# Mutating a minibinder against POP5

The target was ribonuclease P/MRP protein subunit POP5, from Osteoglossocephalai.

Target sequence: MVRLKSRYLLCEVCVSDRSNLLLLDDRAIYTATKAAVARAHGDYGAALSSLGFSVKYLNAHTGIVFLRCRKSHYRLIWSALPFIASLENRGQRVPCFLNCLHVGGTIRTCQKYLVRYNTQQLHRMLPFCQSEAERSEIRKSLLSCTLKKEADDVDEEEDD

Starting binder sequence: GDEGPTMLRFYITEFKNSDDPELKERLKRHFELFLEELDDEDDDEELRELIEEMQREIEAWEAS

All structures and outcomes here were computed, and none was measured in the lab.

## Candidate 1: F10Y

F10, in the binder's first helix, rested against the target's A40 and F83. With F10Y, the binder was predicted to bind better.

Tyrosine kept the same partners, so the contacts didn't explain the gain, though its hydroxyl may suit a partly exposed spot. This candidate became the parent sequence.

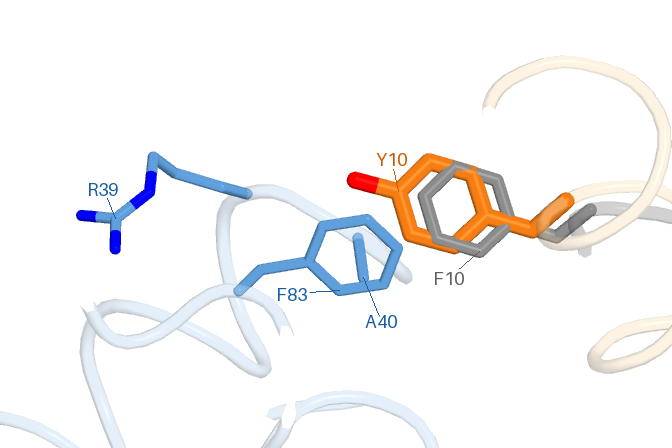
F10Y with the old side chain in gray, the new one in orange, and target residues R39, A40 and F83 in blue. The close-ups each come from a single predicted structure, whose polar contacts are dashed; the discussion ignores those that don't recur across predictions.

## Candidate 2: F34N

F34, in the binder's second helix, lay against the target's R75 and W78. For F34N, predicted binding was far lower.

No reliable bound structure emerged. Asparagine is small and polar, and probably could not replace the greasy surface that phenylalanine offered to the tryptophan ring and the arginine's hydrocarbon stem.

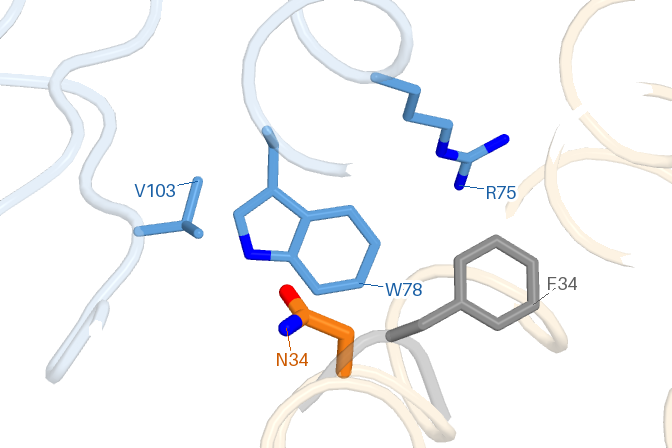
F34N, laid onto the parent sequence's pose, with target residues R75, W78 and V103.

## Candidate 3: R26Q

From the second helix, the binder's R26 hydrogen-bonded to the backbone of target P82 and leaned on F97. Introduced into the parent sequence, R26Q produced a loss in predicted binding.

The complex could not be modelled with confidence. Glutamine can also donate hydrogen bonds, but it is shorter and uncharged, and may have failed to reach the backbone carbonyl.

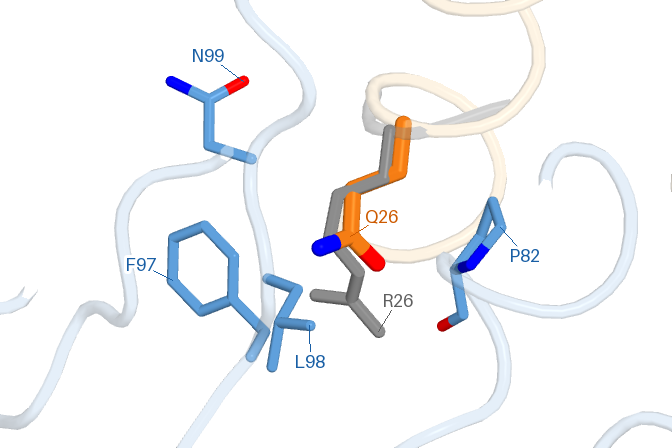
R26Q with target residues P82, F97, L98 and N99.

## Candidate 4: H30L

One helical turn along, the binder's H30 sat against target W78 and P82. The binder with H30L fell far short of the parent sequence in predicted binding.

Its placement on the target was uncertain. Tryptophan and proline both pair well with flat rings, so a branched leucine was perhaps the wrong shape.

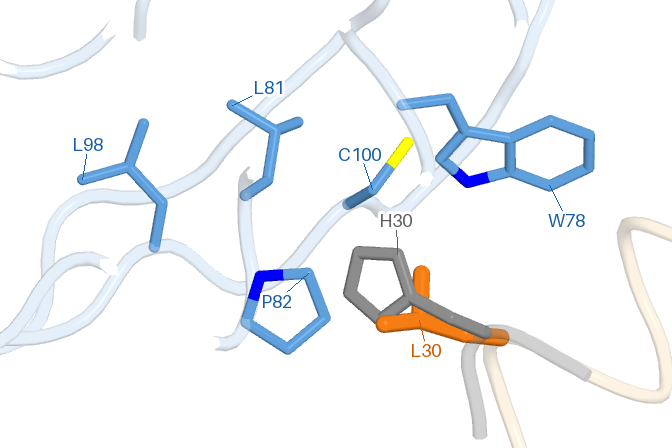
H30L with target residues W78, L81, P82, L98 and C100.

## Candidate 5: F34I

This mutation put isoleucine in place of the binder ring that touched target R75 and W78. F34I was predicted to be unfavorable for binding.

The loss was milder than with asparagine, but again there was no dependable pose. Being hydrophobic was apparently not enough. Isoleucine branches right beside the backbone, which may fit poorly at this point in the helix.

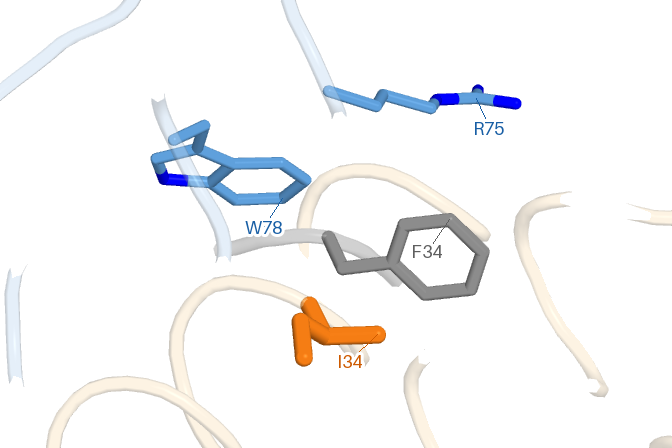
F34I with target residues R75 and W78.

## Candidate 6: F34Q

Next, glutamine replaced the same binder phenylalanine beside target R75 and W78. If I had to sum up the prediction for F34Q, it'd be "much worse."

The binding mode was unresolved. Glutamine reaches farther than asparagine yet fared similarly, which suggested that the polar amide was the trouble in both.

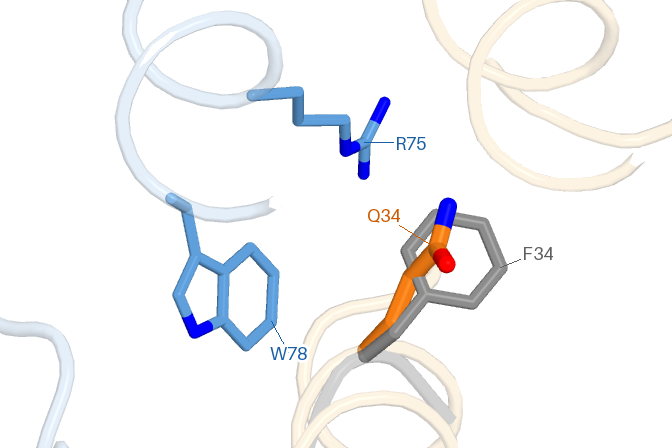
F34Q with target residues R75 and W78.

## Candidate 7: E3K

E3, near the start of the binder's first helix, touched target L76. With E3K, the binder was expected to bind worse.

Lysine still touched L76, so the contacts gave no explanation. Charge might: an acid suits both the positive end of a helix dipole and the neighborhood of target R75, while lysine suits neither.

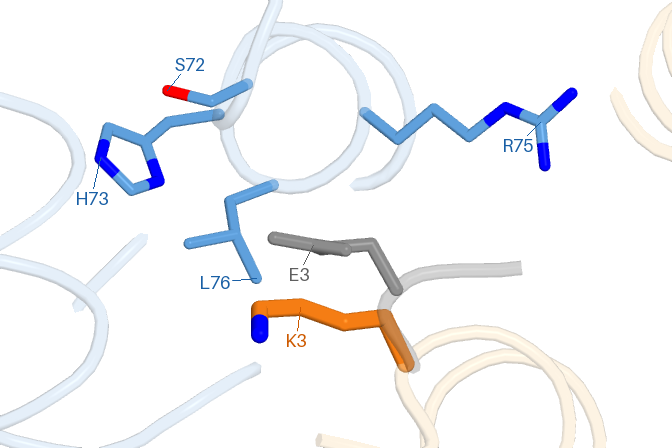
E3K with target residues S72, H73, R75 and L76.

## Candidate 8: E3L

Here the binder's E3, still next to target L76, became leucine. For E3L, computed binding was lower.

Pairing two leucines sounds attractive, but no trustworthy complex resulted. Like lysine, leucine removed the negative charge, which may have mattered more than any extra hydrophobic contact.

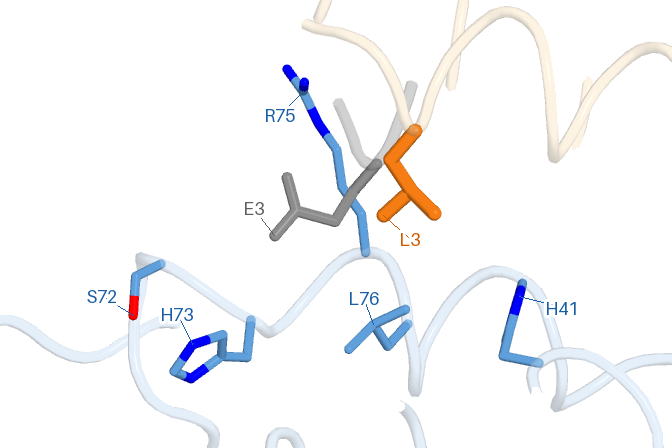
E3L with target residues H41, S72, H73, R75 and L76.

## Candidate 9: R29D

In the parent sequence, R29 on the second helix hydrogen-bonded to the backbone of target C100. Introducing R29D produced a drop in predicted binding.

The model could not settle on a pose. Aspartate is short and cannot donate a hydrogen bond to a backbone carbonyl, so it probably lost the binder's hold on this target strand.

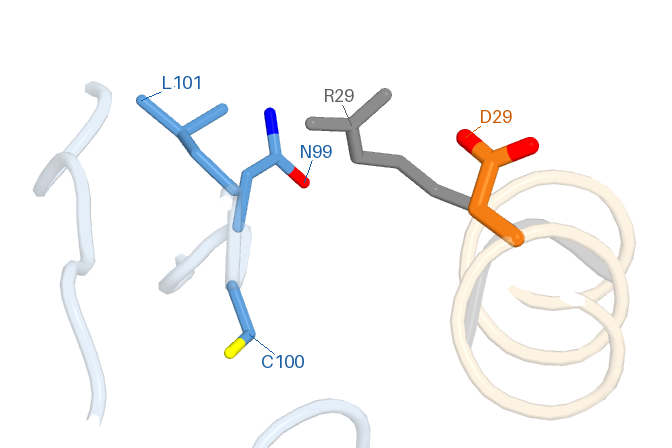
R29D with target residues N99, C100 and L101.

## Candidate 10: Y11F

The binder's Y11, in the first helix, touched target S79 and F83 and hydrogen-bonded to the S79 backbone. The binder with Y11F roughly matched the parent sequence in predicted binding.

Phenylalanine kept only the packing against S79, while binder H30 picked up a hydrogen bond to the backbone of target C100. Either the hydroxyl contributed little or the new bond made up for it. The parent sequence kept Y11.

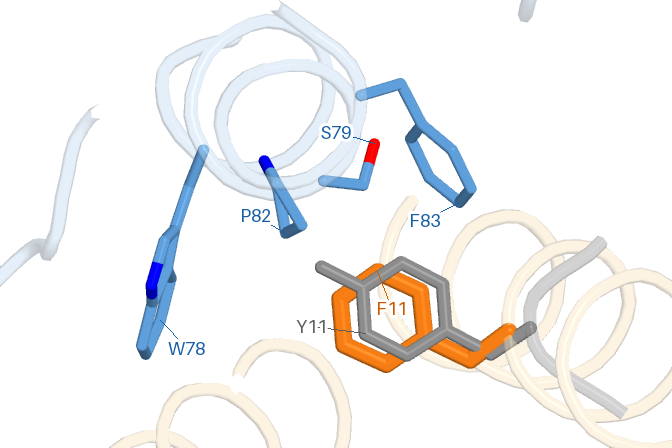
Y11F with target residues W78, S79, P82 and F83.

## Candidate 11: E3P

Proline was next to replace the binder's E3, the neighbor of target L76. E3P was computed to be unfavorable for binding.

There was no convincing pose to inspect. Proline is often tolerated at the start of a helix, so the missing acid, common to all the substitutions here, seemed a plausible cause.

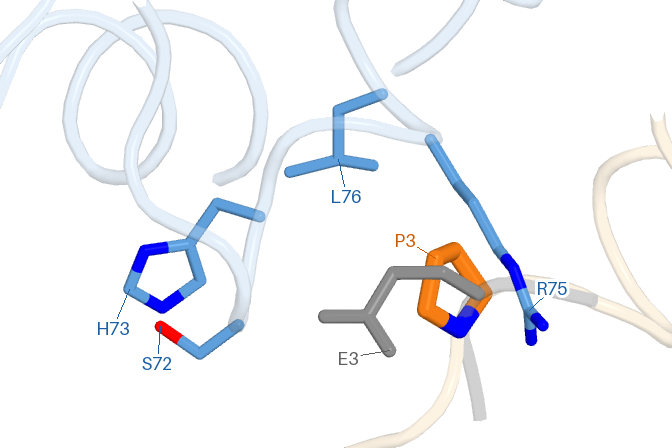
E3P with target residues S72, H73, R75 and L76.

## Candidate 12: H30F

This mutation swapped the binder's H30, against target W78 and P82, for a larger ring. In a word, the prediction for H30F was "neutral."

Phenylalanine held those contacts and added target L81 and C100, with no clear benefit. Since it was tolerated where leucine was not, a flat ring seemed to be what counted. H30 stayed.

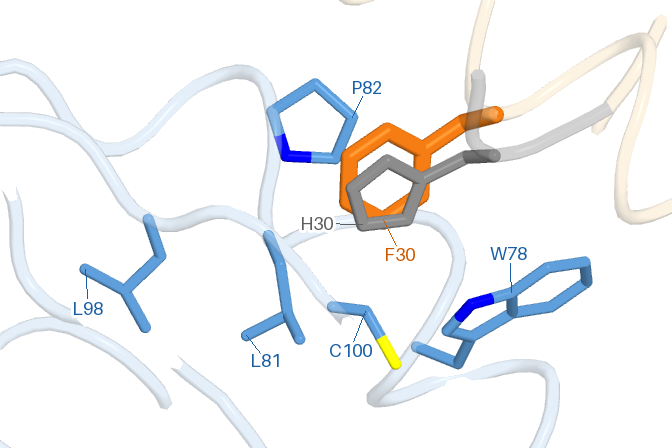
H30F with target residues W78, L81, P82, L98 and C100.

## Candidate 13: E37D

E37, at the end of the binder's second helix, rested on target V103. With E37D, the binder was predicted to bind far better.

Aspartate left V103, formed a salt bridge with target R75, hydrogen-bonded to Y74, and nestled against Y74 and W78. The shorter side chain apparently placed the same charge where it could be used.

The rest of the interface shifted too. Binder T6, M7 and Y10 gained contacts with target L76, R75 and H41, respectively, while binder Y11 lost its hydrogen bond to S79 and H30 lost its packing on W78. The new parent sequence carried F10Y and E37D.

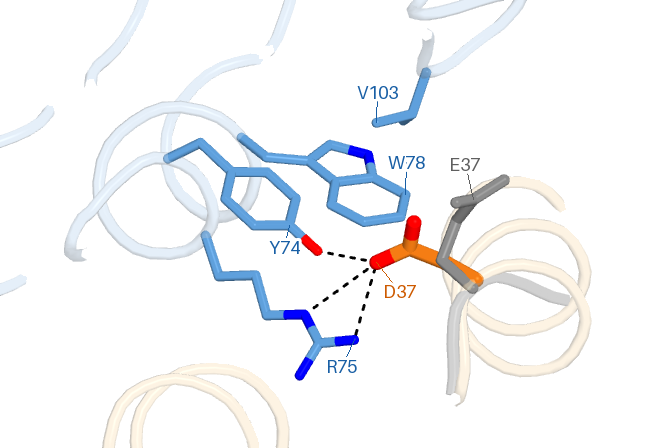
E37D with target residues Y74, R75, W78 and V103.

## Candidate 14: L38M

L38, in the loop after the binder's second helix, only grazed target R75. For L38M, predicted binding held about steady.

Methionine made equally faint contact, although binder D37 now touched target V103. This position was probably too peripheral for a conservative swap to matter, and the mutation was not kept.

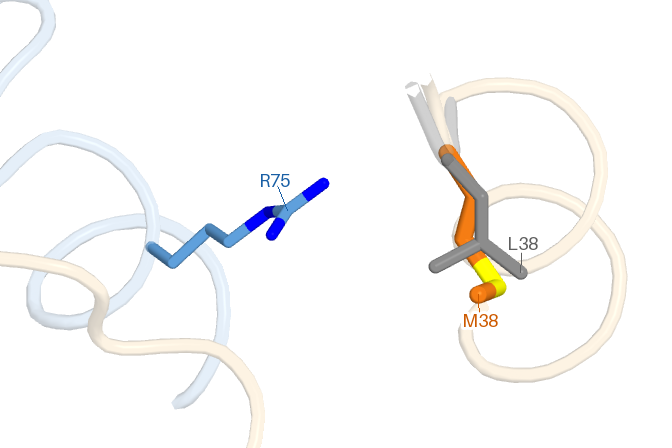
L38M with target residue R75.

## Candidate 15: E3P

The binder's E3 still touched target L76 when proline was tried again, now alongside D37. Introduced into this parent sequence, E3P produced a large loss in predicted binding.

Once more the pose was uncertain, so D37 had not made the glutamate dispensable. The steeper fall may simply have reflected a parent with more to lose.

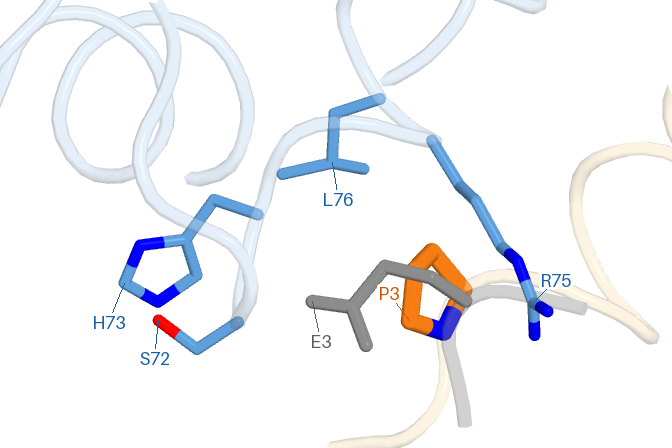
E3P with target residues S72, H73, R75 and L76.

## Candidate 16: Y11W

By now the binder's Y11 lay against target S79 and F83 without a hydrogen bond. The binder with Y11W was predicted to outbind the parent sequence.

Tryptophan spread across target W78, S79, P82 and F83 and restored the bond to the S79 backbone. Its broad ring and NH donor likely combined coverage and hydrogen bonding better than tyrosine or phenylalanine could.

Elsewhere, binder L33 gained contact with target L101, L23 slipped off P82, and H30 lost a hydrogen bond to the C100 backbone. Y11W joined the parent sequence.

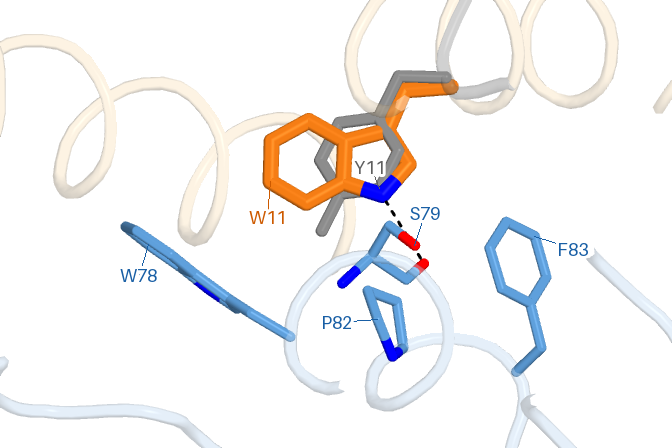
Y11W with target residues W78, S79, P82 and F83.

## Candidate 17: F34L

The binder's F34, still against target R75 and W78, became leucine. F34L was predicted to be about neutral for binding.

Leucine kept both contacts, so a ring was not essential here. Like phenylalanine, it is nonpolar and branches farther from the backbone than isoleucine does. That may explain the difference, although the other substitutions were tested on an earlier parent. F34 was retained.

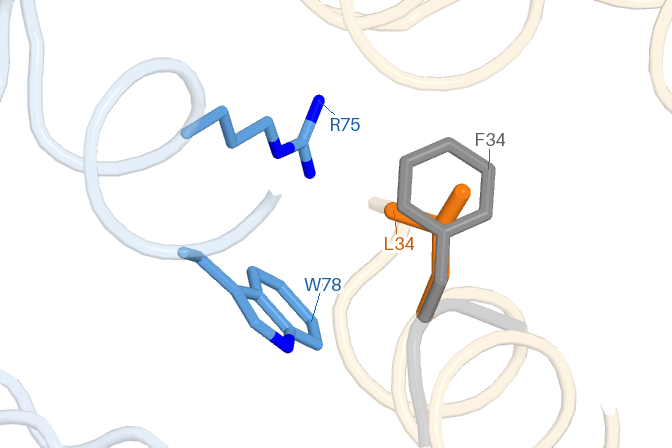
F34L with target residues R75 and W78.

## The resulting design

The best design combined F10Y, Y11W and E37D. It was predicted to bind far better than the starting binder, with a confidently modelled interface.

Final binder sequence: GDEGPTMLRYWITEFKNSDDPELKERLKRHFELFLEDLDDEDDDEELRELIEEMQREIEAWEAS

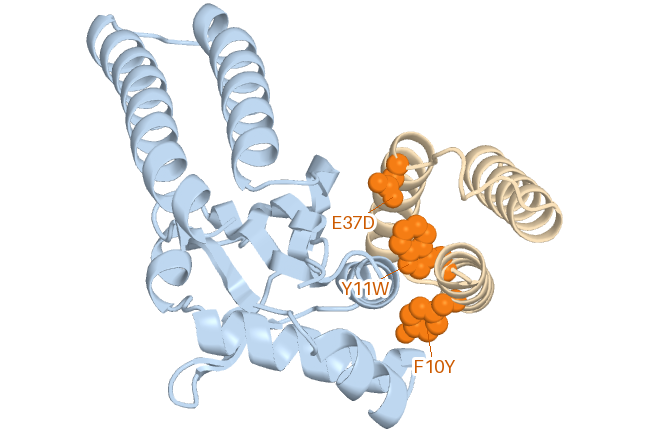
The final complex, with the target in pale blue, the binder in pale orange, and the side chains changed by F10Y, Y11W and E37D as orange spheres.

## What POP5 wants from a binder

The predictions favored two binder helices covering the target's helical stretch from Y74 to F83 and reaching the neighboring strand from F97 to V103.

Around target W78, S79, P82 and F83, they favored large nonpolar surfaces. That meant tryptophan at binder position 11, tyrosine at 10, a flat ring such as histidine or phenylalanine at 30, and phenylalanine or leucine at 34. Binder M7, L23, L27 and L33 added packing but were never varied.

Around target R75, they favored acids. Aspartate at binder position 37 gave the largest predicted gain, the untested D42 also formed a salt bridge with R75, and glutamate beat every alternative tried at position 3. Along the strand, binder arginines at 26 and 29 appeared to supply useful reach and hydrogen bonds, ending up bonded to the target's P82 backbone and N99, respectively.

The predictions argued against polar amides or isoleucine at binder position 34, leucine at 30, lysine, leucine or proline at 3, glutamine at 26, and aspartate at 29.